Student: An arginine sits among the mixed hydrophobic and polar side chains of this site, on a chemotaxis signal transduction protein from Leptospira.

The target is: MDQEKYALSLAERTKAEAENEIGDLEQFLTFTIDKEYFGLPLLHVHEILKPVMITRIPNVEEYILGVINLRGEIIPIVDLKKRFHQIDSEIFPISRIIVIMLNEKRCGILVDEVKQVVKIQKAMISSTVDDLSLNYSKMVESVSRFEGNLILNLDFSQIVEFISVNK

The starting design, a 70-residue minibinder, is: SLYARAEEYEKYMDSDDARLFRIYFRLFLDNRAAAGLPGDDPESPDAQEFFAKAMAELSKETREKFARSQ

Co-folded model of the target and the binder:
């Protein structure tokens, strides 16, 4: 029995008692990029769109695909696969654009598939990112587990800073 | 239709609840498509289960308004 599995079992028992007193669950929208699971706080998700035509803009980073017009608002679109793996995204029928909002700024994130909303106790969220041997570990704020899948929770402020275009 | 039923449920929601509900509804539709279940019948068992579960995730005010309309 590995220590991580045992530690999770103990946390689950303590979790039941804490829920009666605190009710400390956090909700994440989960999605995939290249078969890896990622999470964003549901609080920051504004909308989920099927792919639409993205209008290219000049003089931006390669992982900024362009913009869309969402009911009169211009929303920049980020390709996280390009940002993480430096590989051009392919848009599939199941691809989605997740529109997020933080600090009154909105951006869209192109992902390979949106999966589900999960509820995870804050005590079960680990900020152990140094074990990740990935180029994008700096963009991962924390990790959590759900139904045997490791979920990489993105640092939302890092994603929004990609879009903060100065003039 | 599923969209028509969703529209009826949204009448009981404020903007925050409508946002959450639309997210859940998109996921429901995507999961049905992935499972090869193309039906549009809001009275199907999986649709009834979806609407009940989604309503349970919304605010107490929305749940109470919906319950009174039943």
């Amino acid at each position: 029995m590995d220590q991580e599995k045992y530690a999770l079992s103990l946390a689950e028992r303590t979790k039941a008692e804490a829920e009666n007193e605190i009710g400390d669950l956090e909700q994440f929208l989960t999605f995939t990029i290249d078969k890896e699971y990622f999470g964003l706080p549901l609080l920051h998700v504004h909308e989920i769109l099927k792919p639409v035509m993205i209008t290219r803009i000049p003089n931006v980073e390669e992982y900024i695909l362009g913009v869309i017009n969402l009911r009169g608002e211009i929303i920049p679109i980020v390709d996280l696969k390009k940002r993480f793996h430096q590989i051009d995204s392919e848009i599939f029928p199941i691809s989605r654009i997740i529109v997020i909002m933080l600090n009154e700024k909105r951006c869209g994130i192109l992902v390979d598939e949106v999966k589900q909303v999960v509820k995870i106790q804050k005590a079960m969220i680990s900020s152990t990112v140094d074990d990740l041997s990935l180029n994008y570990s700096k963009m991962v704020e924390s990790v959590s587990r759900f139904e045997g899948n490791l979920i990489l929770n993105l640092d939302f402020s890092q994603i929004v800073e990609f879009i903060s275009v100065n003039k | 239709s599923l969209y028509a039923r969703a529209e009826e449920y949204e009448k009981y929601m404020d903007s925050d609840d409508a946002r959450l509900f639309r997210i859940y509804f998109r996921l429901f539709l995507d999961n049905r498509a992935a499972a090869g279940l193309p039906g549009d019948d809001p009275e199907s068992p999986d649709a009834q289960e979806f609407f009940a579960k989604a309503m349970a995730e919304l605010s107490k005010e929305t749940r109470e308004k919906f319950a009174r309309s039943q």

How do they meet?

Tutor: All structures and outcomes here are computed predictions, untested by experiment. On the binder's second helix, Arg19 hydrogen-bonds to the backbone of target Leu42 and Val45, while Leu20, Ile23, Tyr24, Arg26 and Leu27 cover largely hydrophobic surface. Binder Asp30 forms a salt bridge with that target arginine, Arg96, and Glu57, on the third helix, pairs with target Lys119.

Student: What does the binder substitution p.Leu20Lys do?

Tutor: It is predicted to strengthen binding greatly, giving a new running best. Leucine rests against target Leu42, whereas lysine only grazes it, so the contacts don't explain the gain. Perhaps this position is exposed enough to suit a charged side chain.

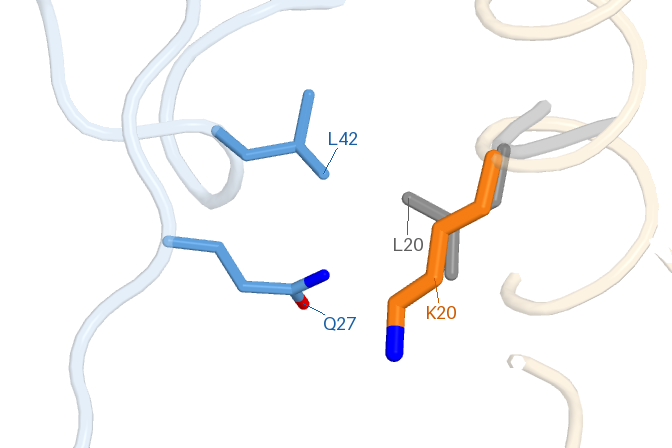
Binder p.Leu20Lys is shown with the old side chain gray, the new one orange, and target Gln27 and Leu42 blue. Each close-up shows one of several predicted models, with close polar atoms joined by dashes; the text goes by what most predictions agree on, which may be fewer bonds.

Student: What about p.Leu27Tyr?

Tutor: That ranks far lower, so leucine stays. Binder Leu27 nestles against Leu29, Val114 and Gln116 on the target's strands, while the variant cannot be placed reliably. Tyrosine is probably too bulky or too polar for that space.

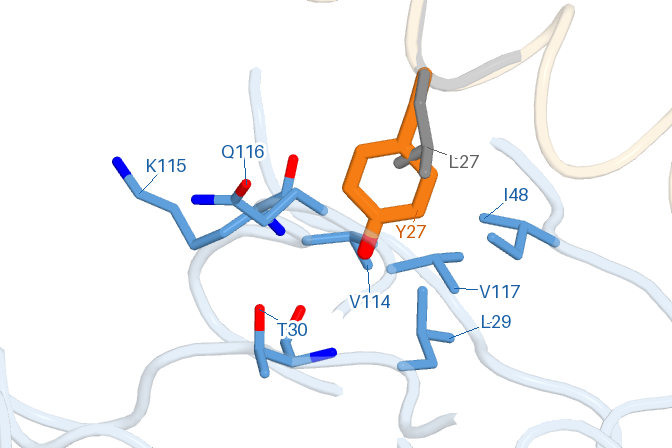
Binder p.Leu27Tyr is overlaid on the earlier pose near target Leu29, Val114 and Gln116.

Student: And p.Lys20Glu, p.Ile23Val, p.Tyr24Ile and p.Arg26Val together?

Tutor: They come out far behind in the prediction and are dropped. In the running best, Ile23 lies against target Leu42 and Val45, Tyr24 reaches target Gln27 and Val117, and Arg26 leans on target Ile48. The variant has no dependable pose. Shorter side chains may leave that surface uncovered, but the charge reversal at position 20 could also matter.

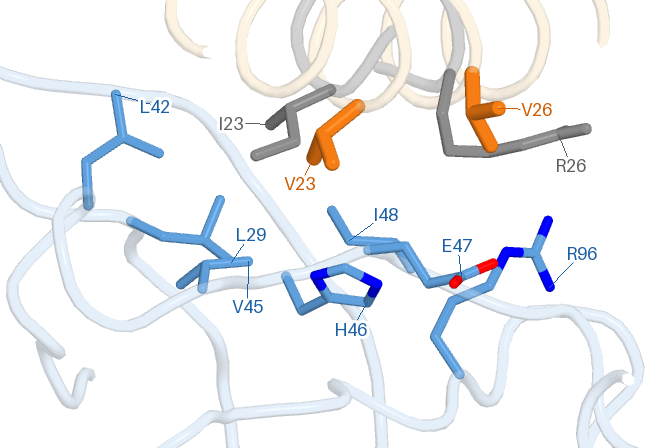
Binder p.Ile23Val and p.Arg26Val are overlaid on the earlier pose beside target Leu42, Val45 and Ile48.

Student: How does a trial of p.Arg19Leu, p.Ile23Phe, p.Arg26Lys and p.Asp30Asn fare?

Tutor: This variant is expected to be a much weaker binder and is set aside. Its placement is uncertain, but leucine cannot supply Arg19's side-chain hydrogen bonds, and neutral asparagine cannot form Asp30's salt bridge with target Arg96. Phenylalanine might also crowd target Leu42 and Val45. No single cause is isolated.

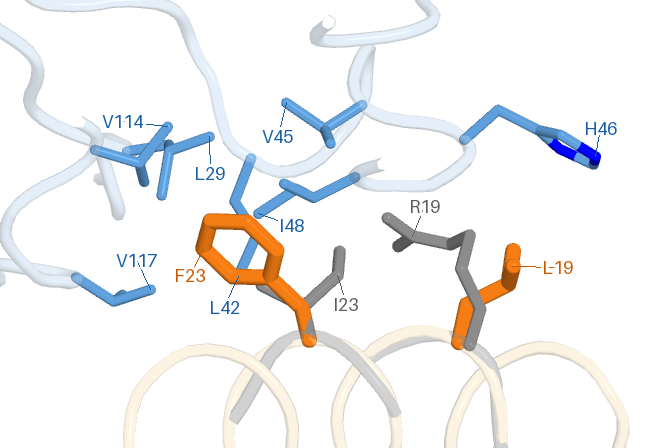
Binder p.Ile23Phe and p.Arg19Leu are superimposed on the earlier pose near target Leu42, Val45 and His46.

Student: What happens with p.Arg19Ile alone?

Tutor: It is predicted to bind far worse, so arginine remains. Arg19 bonds to the target backbone and lies along target His46; with isoleucine, no convincing complex emerges. A short, branched hydrocarbon donates no hydrogen bonds, which suggests that an anchor is lost.

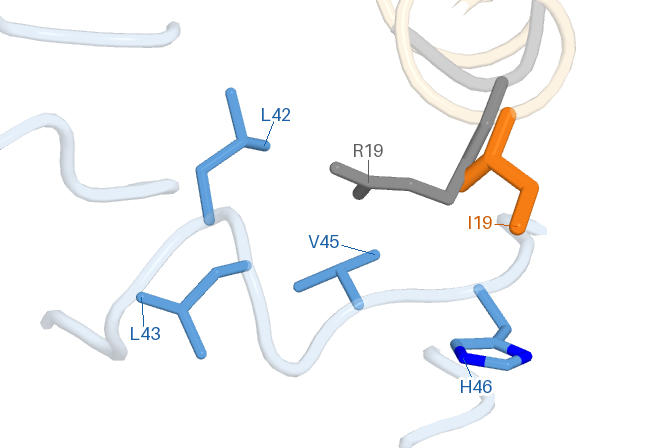
Binder p.Arg19Ile appears with target Leu42, Val45 and His46.

Student: What of p.Leu27Ala, p.Ser44Gly, p.Met55Lys and p.Glu57Phe?

Tutor: The set ranks far lower and is not kept. Its pose is unresolved, but alanine would presumably leave a gap against target Leu29 and Val114, and phenylalanine cannot form Glu57's salt bridge with target Lys119. Binder Ser44, in a loop, and Met55, on the third helix, make no lasting target contact, though changing them could affect the fold.

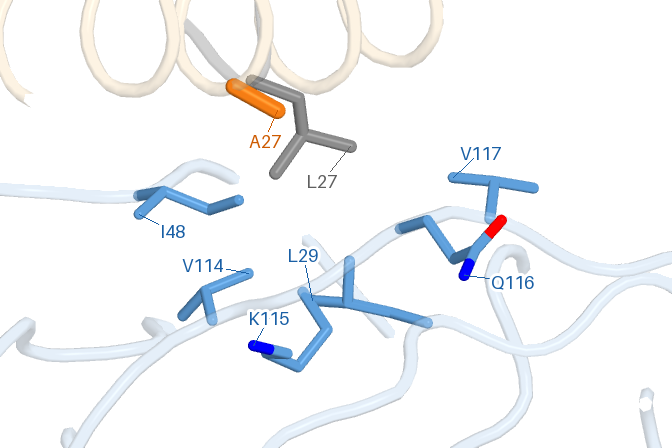
Binder p.Leu27Ala is laid onto the earlier pose beside target Leu29, Val114 and Gln116.

Student: How does p.Lys20Arg compare?

Tutor: It ranks about level, and the running best keeps lysine. Where lysine skims target Leu42, arginine hydrogen-bonds to target Gln27. Either long, positive side chain seems acceptable, and the added bond may merely replace one with water.

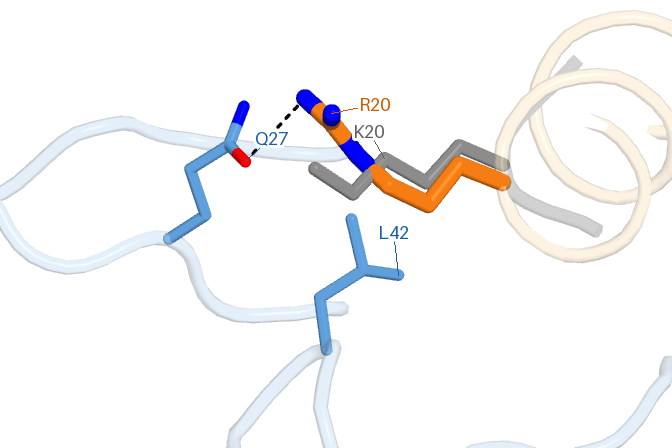
Binder p.Lys20Arg is drawn with target Gln27 and Leu42.

Student: And p.Asp14Asn, p.Asn31Gln, p.Ala33Glu and p.Ser44Ala?

Tutor: These come out ahead in the prediction, and all are carried forward. On the second helix, Ala33 has no stable target contact, but Glu33 forms a salt bridge with Lys50 in a target loop. Binder Gln31 brushes target Lys115 as asparagine does, loop positions 14 and 44 still lack a steady partner, and Arg19 gains contact with target Leu43. The new charge pair is a plausible contributor, though it is not tested alone.

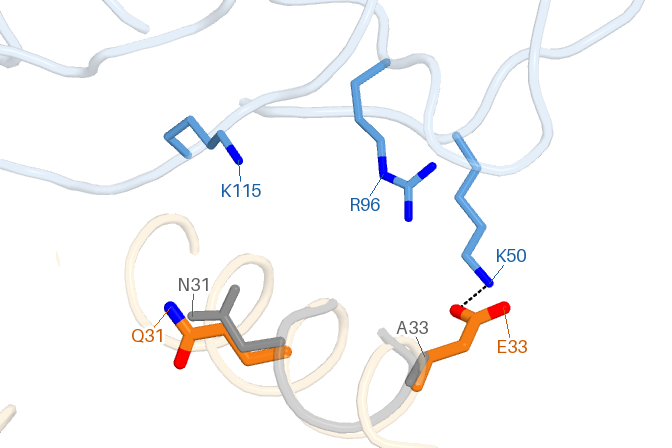
Binder p.Asn31Gln and p.Ala33Glu appear with target Lys50, Arg96 and Lys115.

Student: What follows from p.Arg19Trp, p.Lys20Ser, p.Asp30Gln and p.Glu57Gln?

Tutor: They are predicted to weaken binding sharply, and none is retained. There is no trustworthy pose to inspect. Lys20 contributes little direct contact, but the glutamines remove the charges facing target Arg96 and Lys119, and tryptophan is unlikely to reproduce Arg19's hold on the target backbone. Any of these could contribute.

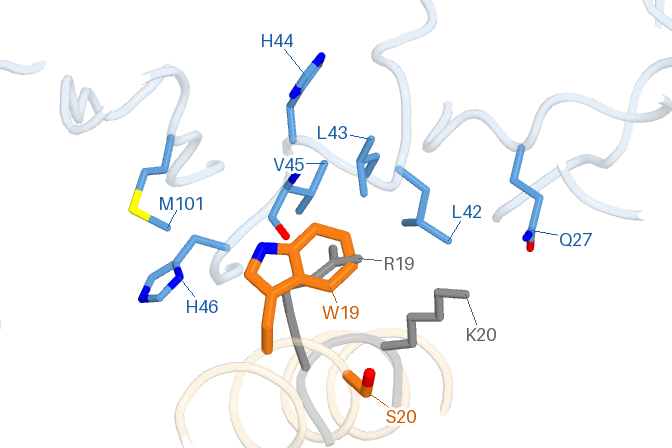
Binder p.Arg19Trp and p.Lys20Ser are shown near target Gln27, Leu42, Val45 and His46.

Student: What does p.Tyr24Ile do by itself?

Tutor: It ranks lower, so tyrosine stays. Tyr24 hydrogen-bonds to target Gln27 and presses against target Val117, whereas isoleucine loses the bond and scarcely reaches Val117. This spot appears to reward both the ring's reach and its polar tip.

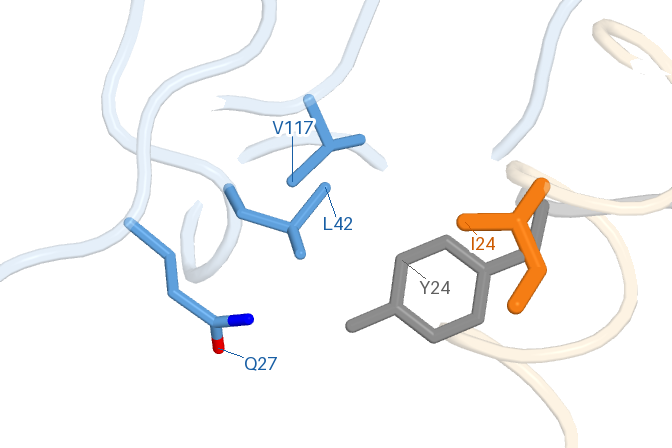
Binder p.Tyr24Ile is drawn beside target Gln27, Leu42 and Val117.

Student: And p.Arg26Phe?

Tutor: That variant is expected to be a stronger binder and becomes the running best. Arg26 contacts target Ile48 but holds its positive charge near target Lys50 and Arg96. Phenylalanine keeps the Ile48 contact and also settles against target Leu49 and Arg96, while binder Leu27 now reaches Ile48 too. The gain likely combines better packing with relief of repulsion.

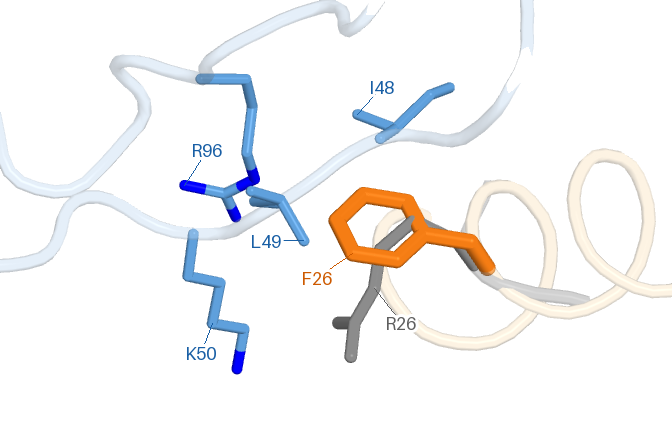
Binder p.Arg26Phe appears among target Ile48, Leu49, Lys50 and Arg96.

Student: How about p.Lys20Ile, p.Ile23Ala, p.Phe26Ser and p.Glu57Leu?

Tutor: The combination is predicted to bind much worse and is discarded. Ile20 meets target Leu42 and Leu43, and Ala23 still touches target Leu42 and Val45. Ser26 trades the ring's packing for a hydrogen bond to the backbone of target Ile48. Leu57 gives up the salt bridge, lying against target Gln27, Val117 and Lys119 and bonding to Gln27 through its own backbone.

Elsewhere, binder Asp16 and Asp30 gain packing against target Leu43 and Arg96 respectively, but Arg19 loses its bonds to the target backbone and its contact with target His46. The new contacts apparently cannot repay the losses.

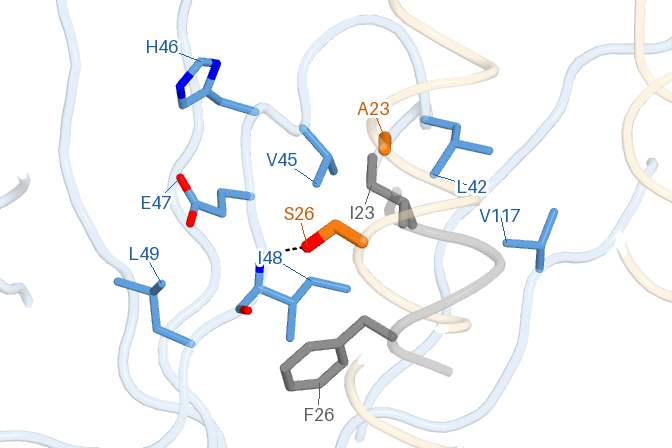
Binder p.Ile23Ala and p.Phe26Ser are shown with target Leu42, Val45, Ile48 and Leu49.

Student: Where does p.Arg19Glu land?

Tutor: Far behind in the prediction, leaving the running best unchanged. Glutamate hydrogen-bonds to target His46 but cannot donate to backbone carbonyls as arginine does. Binder Ile23 picks up target Glu47 and Ile48 while Leu27 loses Ile48, suggesting that the helix shifts.

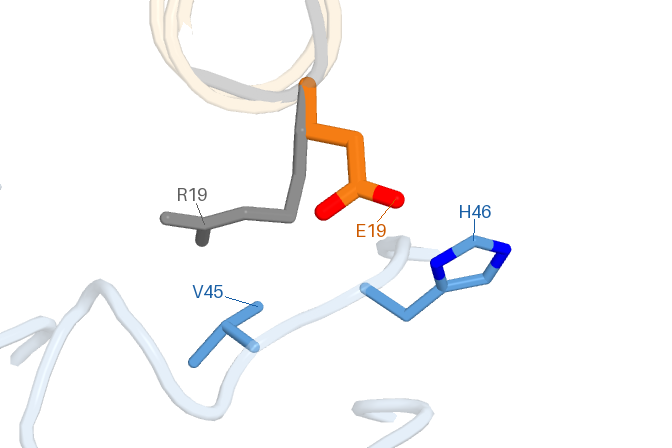
Binder p.Arg19Glu appears near target Val45 and His46, with the old binder laid onto the new pose.

Student: What about p.Ala18Arg, p.Phe26Glu, p.Pro45Glu and p.Glu57Asp?

Tutor: This trial ranks far lower and is not adopted. Glu26 only grazes target Ile48, giving up phenylalanine's packing. Asp57 keeps the salt bridge with target Lys119 and adds a hydrogen bond to target Gln27, while binder positions 18 and 45 have no persistent target contact before or after. The lost ring is the likeliest cause, though the substitutions are not separated.

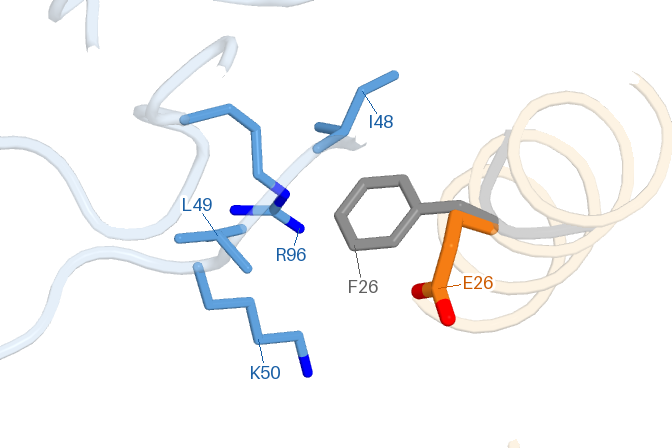
Binder p.Phe26Glu is drawn with target Ile48, Leu49, Lys50 and Arg96.

Student: And p.Arg19Tyr?

Tutor: It is predicted to weaken binding greatly, so Arg19 is kept. Tyrosine still rests on target His46, and binder Ile23 gains target Glu47 and Ile48, but the bonds to the backbone of target Leu42 and Val45 disappear. As with isoleucine and glutamate, arginine's hydrogen-bonding tip seems to be what is missing.

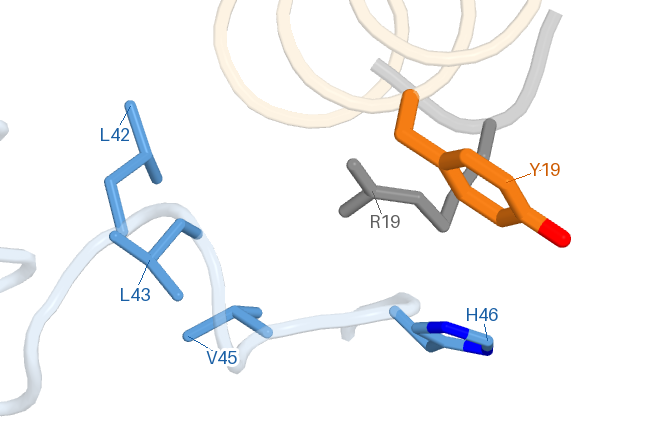
Binder p.Arg19Tyr is shown beside target Leu42, Val45 and His46.

Student: What do p.Lys20Gly, p.Ile23Met, p.Gln31Met and p.Glu33Arg do?

Tutor: Together they rank far lower and are left out. No reliable pose is found, so the reasons are tentative. Binder Lys20 and Gln31 touch the target only lightly, but glycine may loosen the helix. Met23 may fit target Leu42 and Val45 less neatly than isoleucine, and Arg33 would face target Lys50 with a like charge instead of a salt bridge.

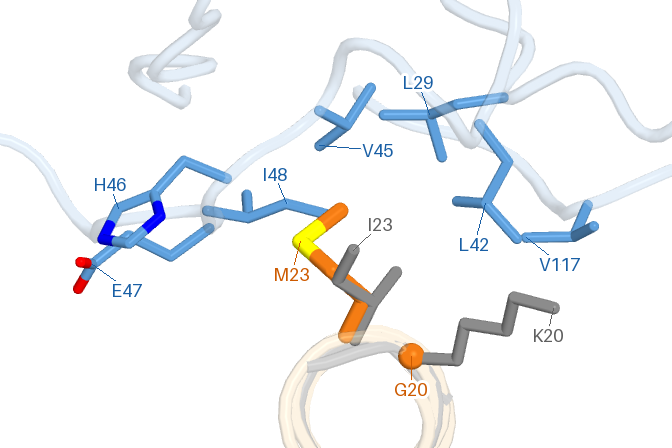
Binder p.Ile23Met and p.Lys20Gly are overlaid on the earlier pose near target Leu42, Val45 and Ile48.

Student: Which design is best overall?

Tutor: The one carrying p.Asp14Asn, p.Leu20Lys, p.Arg26Phe, p.Asn31Gln, p.Ala33Glu and p.Ser44Ala, which is predicted to bind far better than the start and has a confidently modelled interface.

Its sequence is: SLYARAEEYEKYMNSDDARKFRIYFFLFLDQREAAGLPGDDPEAPDAQEFFAKAMAELSKETREKFARSQ

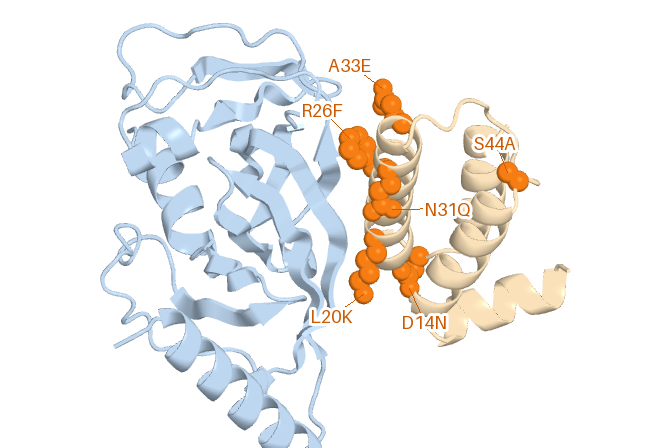
The whole final complex shows the target in pale blue and the binder in pale orange, with side chains that differ from the start as orange spheres.

Student: So what does this target want from a binder?

Tutor: The predictions favor a helix with a hydrophobic middle and polar anchors. Binder Arg19 bonds to the backbone of target Leu42 and Val45, Ile23 covers those same residues, and Tyr24 spans target Gln27 and Val117. Phe26 lies against target Ile48, Leu49 and Arg96, and Leu27 fits beside target Leu29 and Val114. Position 20 does best with lysine or arginine. Acidic side chains at binder positions 30, 33 and 57 complement target Arg96, Lys50 and Lys119 respectively, although none is tested alone.

The predictions argue against replacing Arg19, putting leucine at 20, shortening Tyr24 to isoleucine, enlarging Leu27 to tyrosine, or placing arginine at 26 beside the target's own positive charges.